User: I have a nanobody and its target, a dihydrofolate reductase from Bacillota. How does the starting design sit?

Target: MKNLYMIVAMTEKTRAIGKNNDMLYHLPEDLKYFKQTTQGHTIVIGYNTYMSFPKRPLPNRKNIVLTRKNRVIEGVEILHSIEEVLDYAKVHSEEQIFICGGDTIYEQFMPYVSKLYLTVIEEETPVEAEAFFPEVDTDVWKKTEENPSKEWNGTTPNYTFTVWEKR

Starting nanobody: DVQLVESGGGLVQPGGSLRLSCAASGDISSIIDTGWYRQAPGKQRELVATISRLGIANYADSVKGRFTISRDNAKNTVYLQMNSLRPEDTAVYYCNAVSIDDDDDPEEYWGQGTLVTVSS

Predicted starting complex, target first:
Amino acid sequence: MKNLYMIVAMTEKTRAIGKNNDMLYHLPEDLKYFKQTTQGHTIVIGYNTYMSFPKRPLPNRKNIVLTRKNRVIEGVEILHSIEEVLDYAKVHSEEQIFICGGDTIYEQFMPYVSKLYLTVIEEETPVEAEAFFPEVDTDVWKKTEENPSKEWNGTTPNYTFTVWEKR
Amino acid sequence: DVQLVESGGGLVQPGGSLRLSCAASGDISSIIDTGWYRQAPGKQRELVATISRLGIANYADSVKGRFTISRDNAKNTVYLQMNSLRPEDTAVYYCNAVSIDDDDDPEEYWGQGTLVTVSS
Repeated sequence: MKNLYMIVAMTEKTRAIGKNNDMLYHLPEDLKYFKQTTQGHTIVIGYNTYMSFPKRPLPNRKNIVLTRKNRVIEGVEILHSIEEVLDYAKVHSEEQIFICGGDTIYEQFMPYVSKLYLTVIEEETPVEAEAFFPEVDTDVWKKTEENPSKEWNGTTPNYTFTVWEKR
Repeated sequence: DVQLVESGGGLVQPGGSLRLSCAASGDISSIIDTGWYRQAPGKQRELVATISRLGIANYADSVKGRFTISRDNAKNTVYLQMNSLRPEDTAVYYCNAVSIDDDDDPEEYWGQGTLVTVSS
């Protein structure tokens, strides 16, 4: 899908993304990058990940929550399957649609997305994690952008904003 | 806005312990991460430890096993328990908070700092 993307922050060595339904790191420059990249567009979020946000819905973006259950959330469109999201993307071909997790959502959408926005965090010692991003097959994916963080603060892990596209 | 007030710094002998406190006030519900940074004379500010809103703690390698970060939600206070202190731990320790406002803008807030001196 030309208009379907993923965005995530993950650790380099283990591709770790979360624990206890929370991010492993809260990096201000990465949070700003997430807002700047997704604002004005559409985001698709798994229910548990959506409910972990301290402020909901995320403003200035169309919020789509993916859940199998019949739910109503004010200000949010509910879709119930991958197929419904793919159909949405086909009908709204002018929209840019960002898959925002969690881990099972990333795994399910990997075959269909055309672009990956990966913030890659280099850490000396991997932290414990319970959620992971799927493998990025470099035979399929080519890194097209690579921008190191500019607000690095010493001994914290380095991180780099990367964009990947299908070959 | 968020205000952060540190306390608990002081002079301590090598091998001693101190407990730093960071009391938060203002828009506390917007805070998603709280942490401690330190800056020794002539050095860059470096991360020491963080604790997220949901309790995920991270530590710099230099302090793992010696320092513990914790949070008391009833008091809106984050603590740094510093054990087995060394002269190289001498620094001004700053509390830091990361918040997300209603417009999804990340903000950083800093305390004024508290001095920790480890010397015989």

Advisor: All structures and binding effects here are predicted by computation rather than measured in a laboratory. Numbering runs sequentially along each chain, not by an antibody scheme.

In CDR1, I32 and D33 rest against target H26, with I32 also reaching target P54. In CDR2, S52 hydrogen-bonds to target D22 and N58 to the backbone of target L24, while I56 lies against target K19 and N20. CDR3 sets V98, I100, P106 and E108 against a target helix bearing P28, L31 and K32. Its D102, D104 and D105 form salt bridges with target K55, R61 and K35, respectively.

User: What happens with I32->V, D103->Q and D104->N?

Advisor: This round is predicted to be neutral, so the starting design remains the parent, the best so far. V32 keeps the contacts with target H26 and P54, and Q103 keeps the backbone hydrogen bond to target K35. N104 trades the salt bridge with target R61 for a hydrogen bond, suggesting that charge is dispensable there.

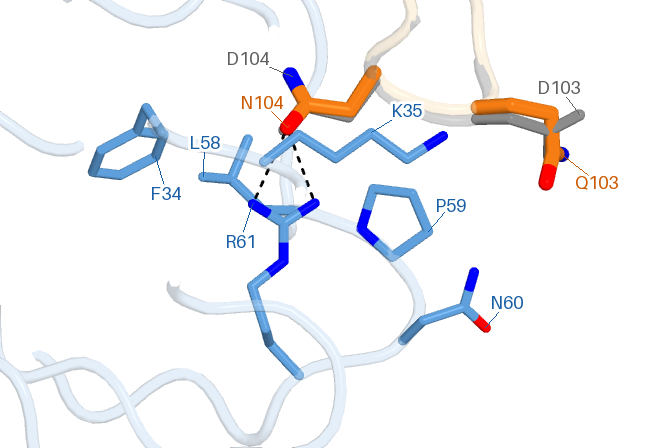
Binder edits D104->N and D103->Q near target K35, P59 and R61, with old side chains gray, new ones orange and target residues blue. Here and below, any dashes link polar atoms that lie close in one sampled model; the text counts only contacts that most of the models share.

User: What about I100->K, D103->N and P106->I?

Advisor: The modelled interface deteriorates sharply, with no reliable placement of the nanobody, and the parent stays. I100 and P106 both lie against target L31 in the parent. Lysine brings charge to that nonpolar patch and losing proline may loosen CDR3, though neither effect is isolated.

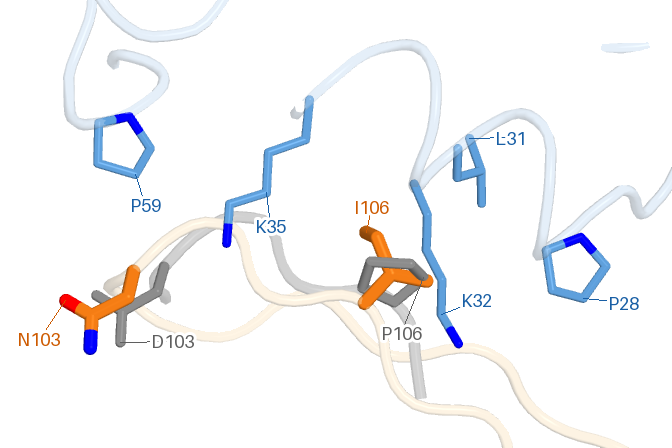
Binder edits D103->N and P106->I near target L31, K32 and K35.

User: And S52->A, I100->N and D105->S?

Advisor: They are predicted to be strongly deleterious and are dropped. The binding mode becomes uncertain, so only the old contacts offer clues. Alanine lacks the hydroxyl that bonds to target D22, asparagine is a polar partner for target L31, and serine cannot form a salt bridge with target K35.

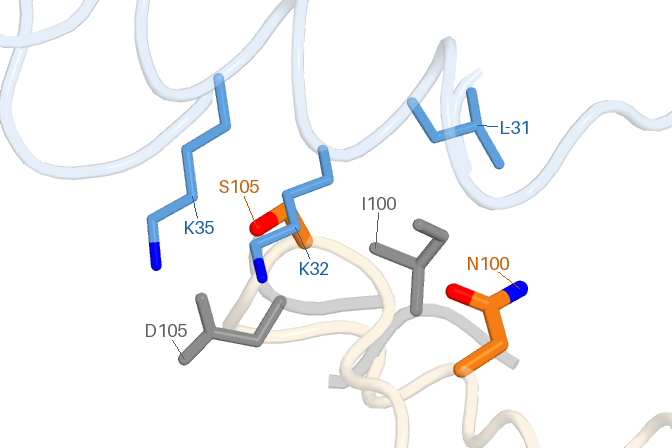
Binder edits D105->S and I100->N near target L31, K32 and K35.

User: How do D101->L and P106->G fare?

Advisor: The pair is predicted to be very harmful, leaving no dependable pose, and is discarded. D101 only grazes target K55, whereas P106 sits against target L31 and K32. Glycine removes both that surface and the ring's rigidity, a plausible cause, although leucine may also disturb the loop.

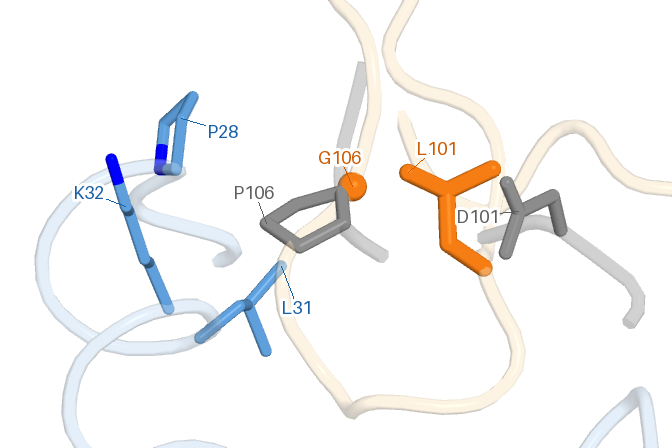
Binder edits P106->G and D101->L, laid onto the parent's pose, near target P28, L31 and K32.

User: Suppose we take I32->E, D103->T and D105->R.

Advisor: The modelled interface deteriorates badly, with no trustworthy docking, so the parent stands. Arginine would put a positive charge beside target K35, where D105 supplies a negative one. Glutamate also replaces a nonpolar contact with target H26 and P54. Either could contribute.

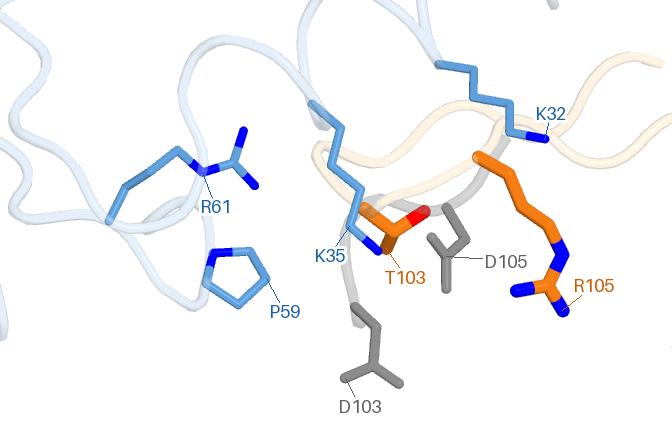
Binder edits D103->T and D105->R, laid onto the parent's pose, near target K35, P59 and R61.

User: What do S30->A, S52->Q and V98->A do?

Advisor: Together they are predicted to be highly deleterious and are not kept. The model cannot settle on a pose. S30 only brushes target K55, but glutamine may be too long to reproduce binder S52's bond to target D22, and A98 offers target P28 less surface.

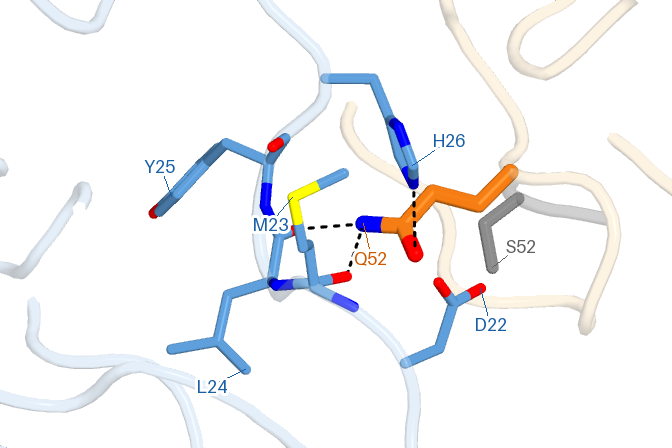
Binder edit S52->Q near target D22, L24 and H26.

User: What about I56->V with D104->N?

Advisor: This is predicted to be beneficial and becomes the parent. The shorter V56 keeps target K19 but releases target N20, which now hydrogen-bonds to the backbone of binder L54. N104 hydrogen-bonds to target R61 and lies against target K35 and P59. Since D104->N also appears in the neutral round, valine may matter more, but it is not tested alone.

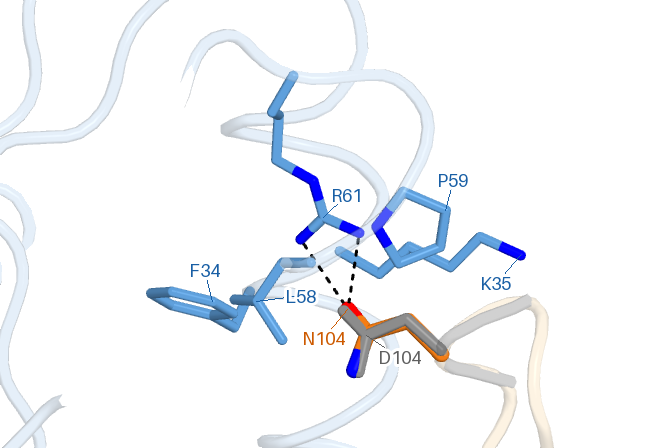
Binder edit D104->N near target K35, P59 and R61.

User: From there, how about D33->L, D101->P and D105->S?

Advisor: The round is predicted to be severely harmful, with no credible pose, and the parent is unchanged. Leucine replaces a polar neighbour of target H26, proline restricts the CDR3 backbone, and serine gives up the salt bridge to target K35. Their effects cannot be separated.

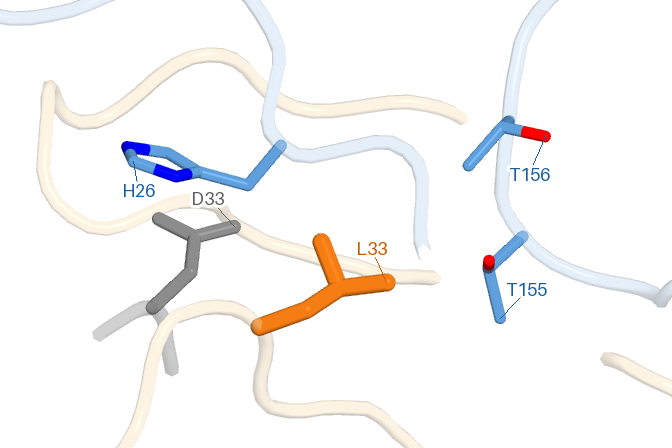
Binder edit D33->L near target H26, T155 and T156.

User: And D33->H, S52->H and V56->I?

Advisor: The modelled interface deteriorates greatly, and the edits are set aside. No placement is convincing. Isoleucine at 56 docks in the starting design, so suspicion falls on the histidines, whose rings may crowd target H26 and D22.

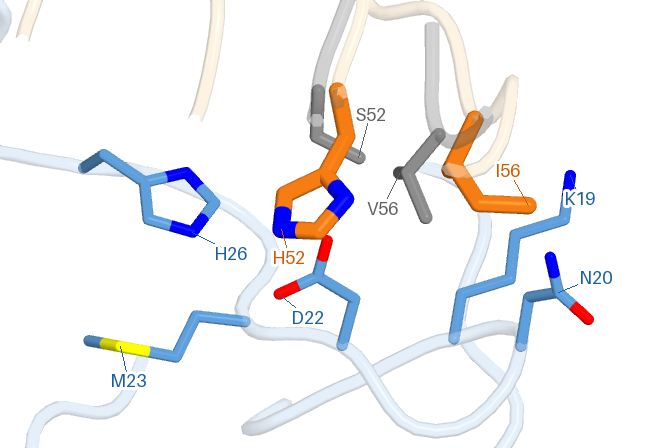
Binder edits V56->I and S52->H, laid onto the parent's pose, near target K19, D22 and H26.

User: What comes of I32->M, R53->K and D102->L?

Advisor: A strongly deleterious effect is predicted, with the pose unresolved, so the parent holds. Leucine removes the salt bridge to target K55. Lysine may not reproduce R53's hydrogen bond to the backbone of target S52, and flexible methionine may fit target H26 and P54 less well.

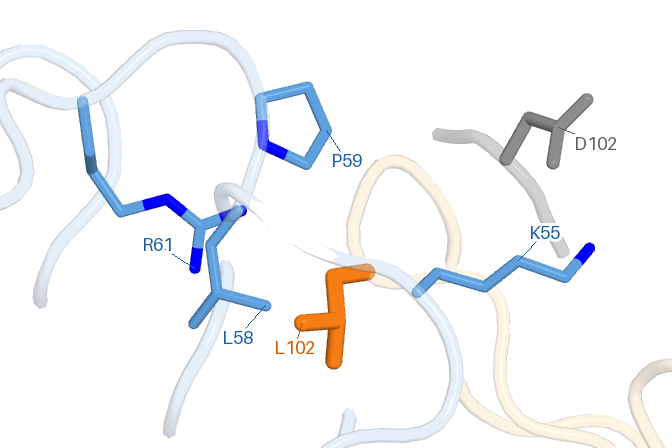
Binder edit D102->L, laid onto the parent's pose, near target K55, P59 and R61.

User: How about I32->V, N104->G and D105->N?

Advisor: The modelled interface improves, and all three carry forward. V32 preserves the contacts with target H26 and P54, and N105 replaces the salt bridge to target K35 with a hydrogen bond. G104 loses the bond to target R61. In CDR2, V56 gains target L24, and L54's backbone bond moves from target N20 to D22. These mixed changes do not clearly explain the gain.

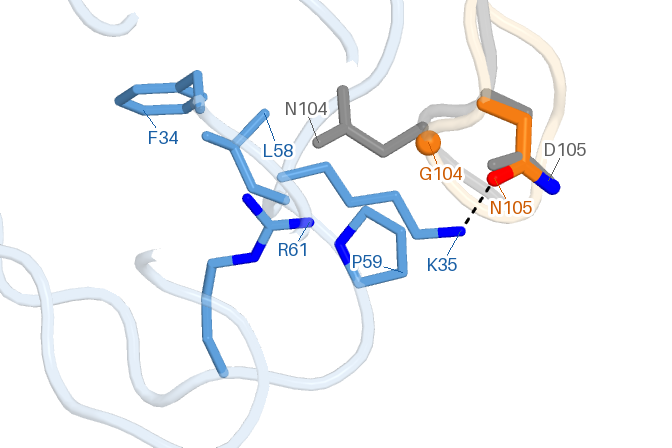
Binder edits N104->G and D105->N near target K35, P59 and R61.

User: What happens with L54->G, D103->Q and G104->N?

Advisor: They are predicted to be helpful, giving a new parent. G54 sheds leucine's side-chain contacts, but its backbone bonds to both target N20 and D22, perhaps because glycine lets the loop fit closer. N104 regains the bond to target R61, and Q103 retains the backbone bond to target K35. The gain comes despite binder R53 losing its bond to target S52, and no single edit can claim it.

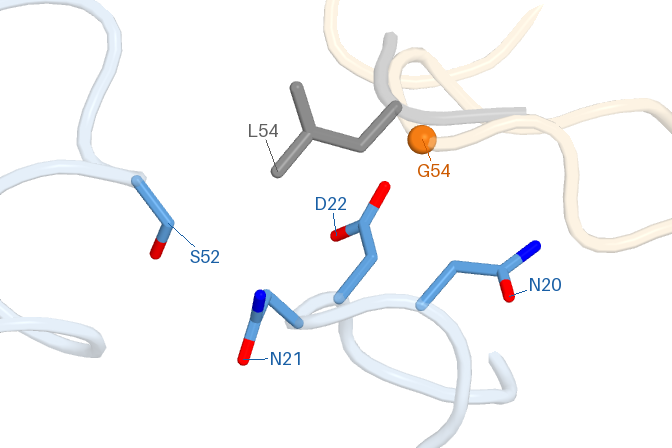
Binder edit L54->G near target N20, D22 and S52.

User: And V32->I, D102->E and N104->D?

Advisor: This combination is predicted to be harmful and is not adopted. E102 and D104 form salt bridges with target K55 and R61, while I32 touches the same residues as valine. However, binder D27 loses its own salt bridge to target K55, so E102 may merely take over an existing partner.

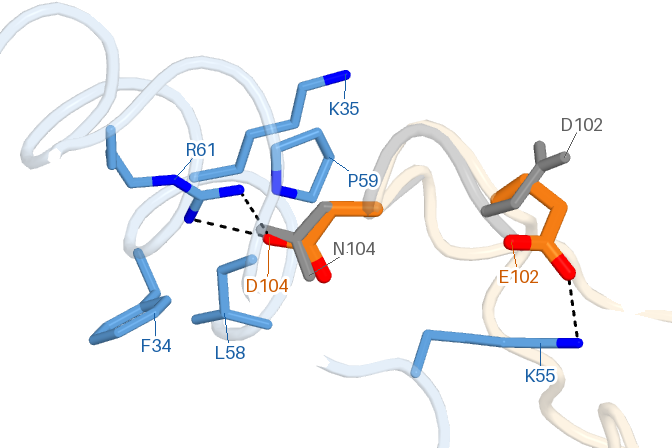
Binder edits N104->D and D102->E near target K55, P59 and R61.

User: What about R53->Y, V56->R and Q103->F?

Advisor: The modelled interface deteriorates drastically, with no reliable pose, and the parent remains. Arginine would place a long, positive side chain by target K19 and L24, where valine fits. The aromatic rings also change the shapes presented to target P54 and K35, so the cause is uncertain.

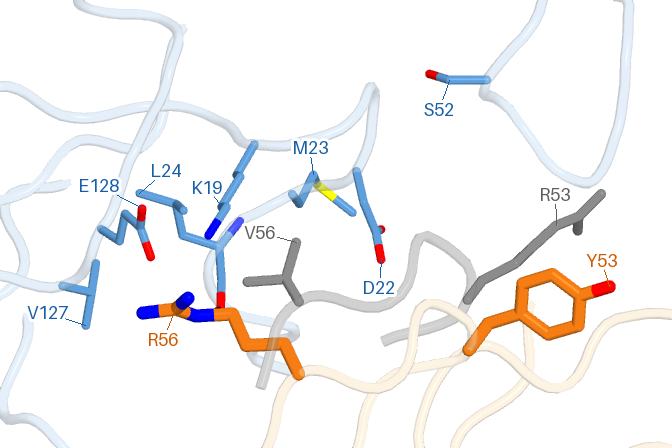
Binder edits V56->R and R53->Y near target K19, L24 and S52.

User: How do S29->G and V56->I fare?

Advisor: The pair is predicted to be deleterious and is dropped. G29 loses a faint contact with target K55. I56 adds target D22 to its neighbours, but G54's backbone bond to target N20 disappears, so the extra bulk may shift CDR2.

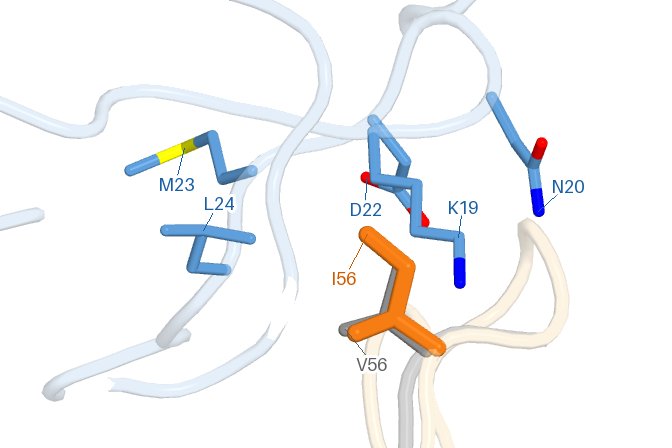
Binder edit V56->I near target K19, N20, D22 and L24.

User: And S29->D, S52->G and V56->I?

Advisor: The modelled interface deteriorates, so the parent is retained. G52 loses serine's hydrogen bond to target D22, I56 again reaches that residue, and D29 only skims target P54. New bonds from binder D33 to target H26 and from R53's backbone to target D22 apparently do not compensate.

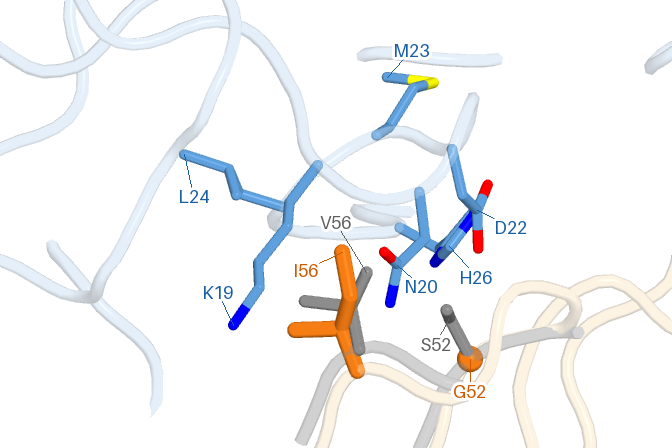
Binder edits V56->I and S52->G near target K19, D22, L24 and H26.

User: Which design is best overall, and what does this target want?

Advisor: The best carries I32->V, L54->G, I56->V, D103->Q, D104->N and D105->N. Its interface is confidently modelled and predicted to be far better than the starting one.

Final nanobody: DVQLVESGGGLVQPGGSLRLSCAASGDISSIVDTGWYRQAPGKQRELVATISRGGVANYADSVKGRFTISRDNAKNTVYLQMNSLRPEDTAVYYCNAVSIDDQNNPEEYWGQGTLVTVSS

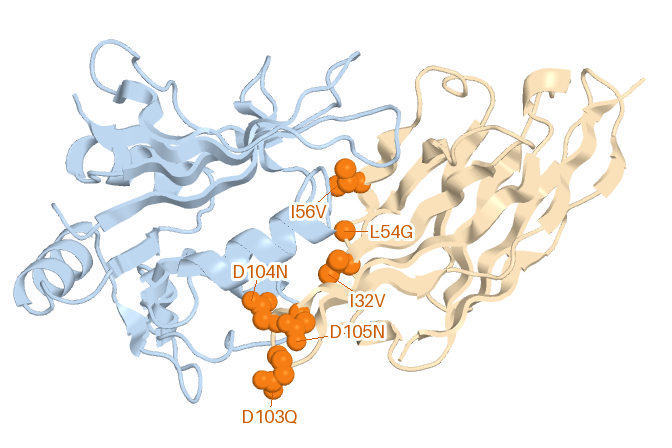
The whole final complex, with the target pale blue, the binder pale orange and side chains that differ from the start as orange spheres.

Because edits always come in groups, preferences at single positions are inferences. The predictions favor a compact CDR2: S52's hydroxyl for target D22, glycine at 54 bonding through its backbone to target N20 and D22, valine at 56 against target K19 and L24, and N58 bonding to the backbone of target L24. In CDR1, they favor a branched nonpolar residue at 32 and aspartate at 33 beside target H26, with D27 pairing with target K55. Binder R53 rests against target P54.

In CDR3, they favor keeping nonpolar V98, I100 and P106 against target P28 and L31. Neutral amides at 103 to 105 suit the region around target K35 and R61, where hydrogen bonds appear sufficient without salt bridges.

The changes to avoid, each seen only in combinations predicted to weaken binding, are replacing binder S52, D33, R53 or P106, making position 100 polar, enlarging V56, and putting arginine at 105 beside target K35.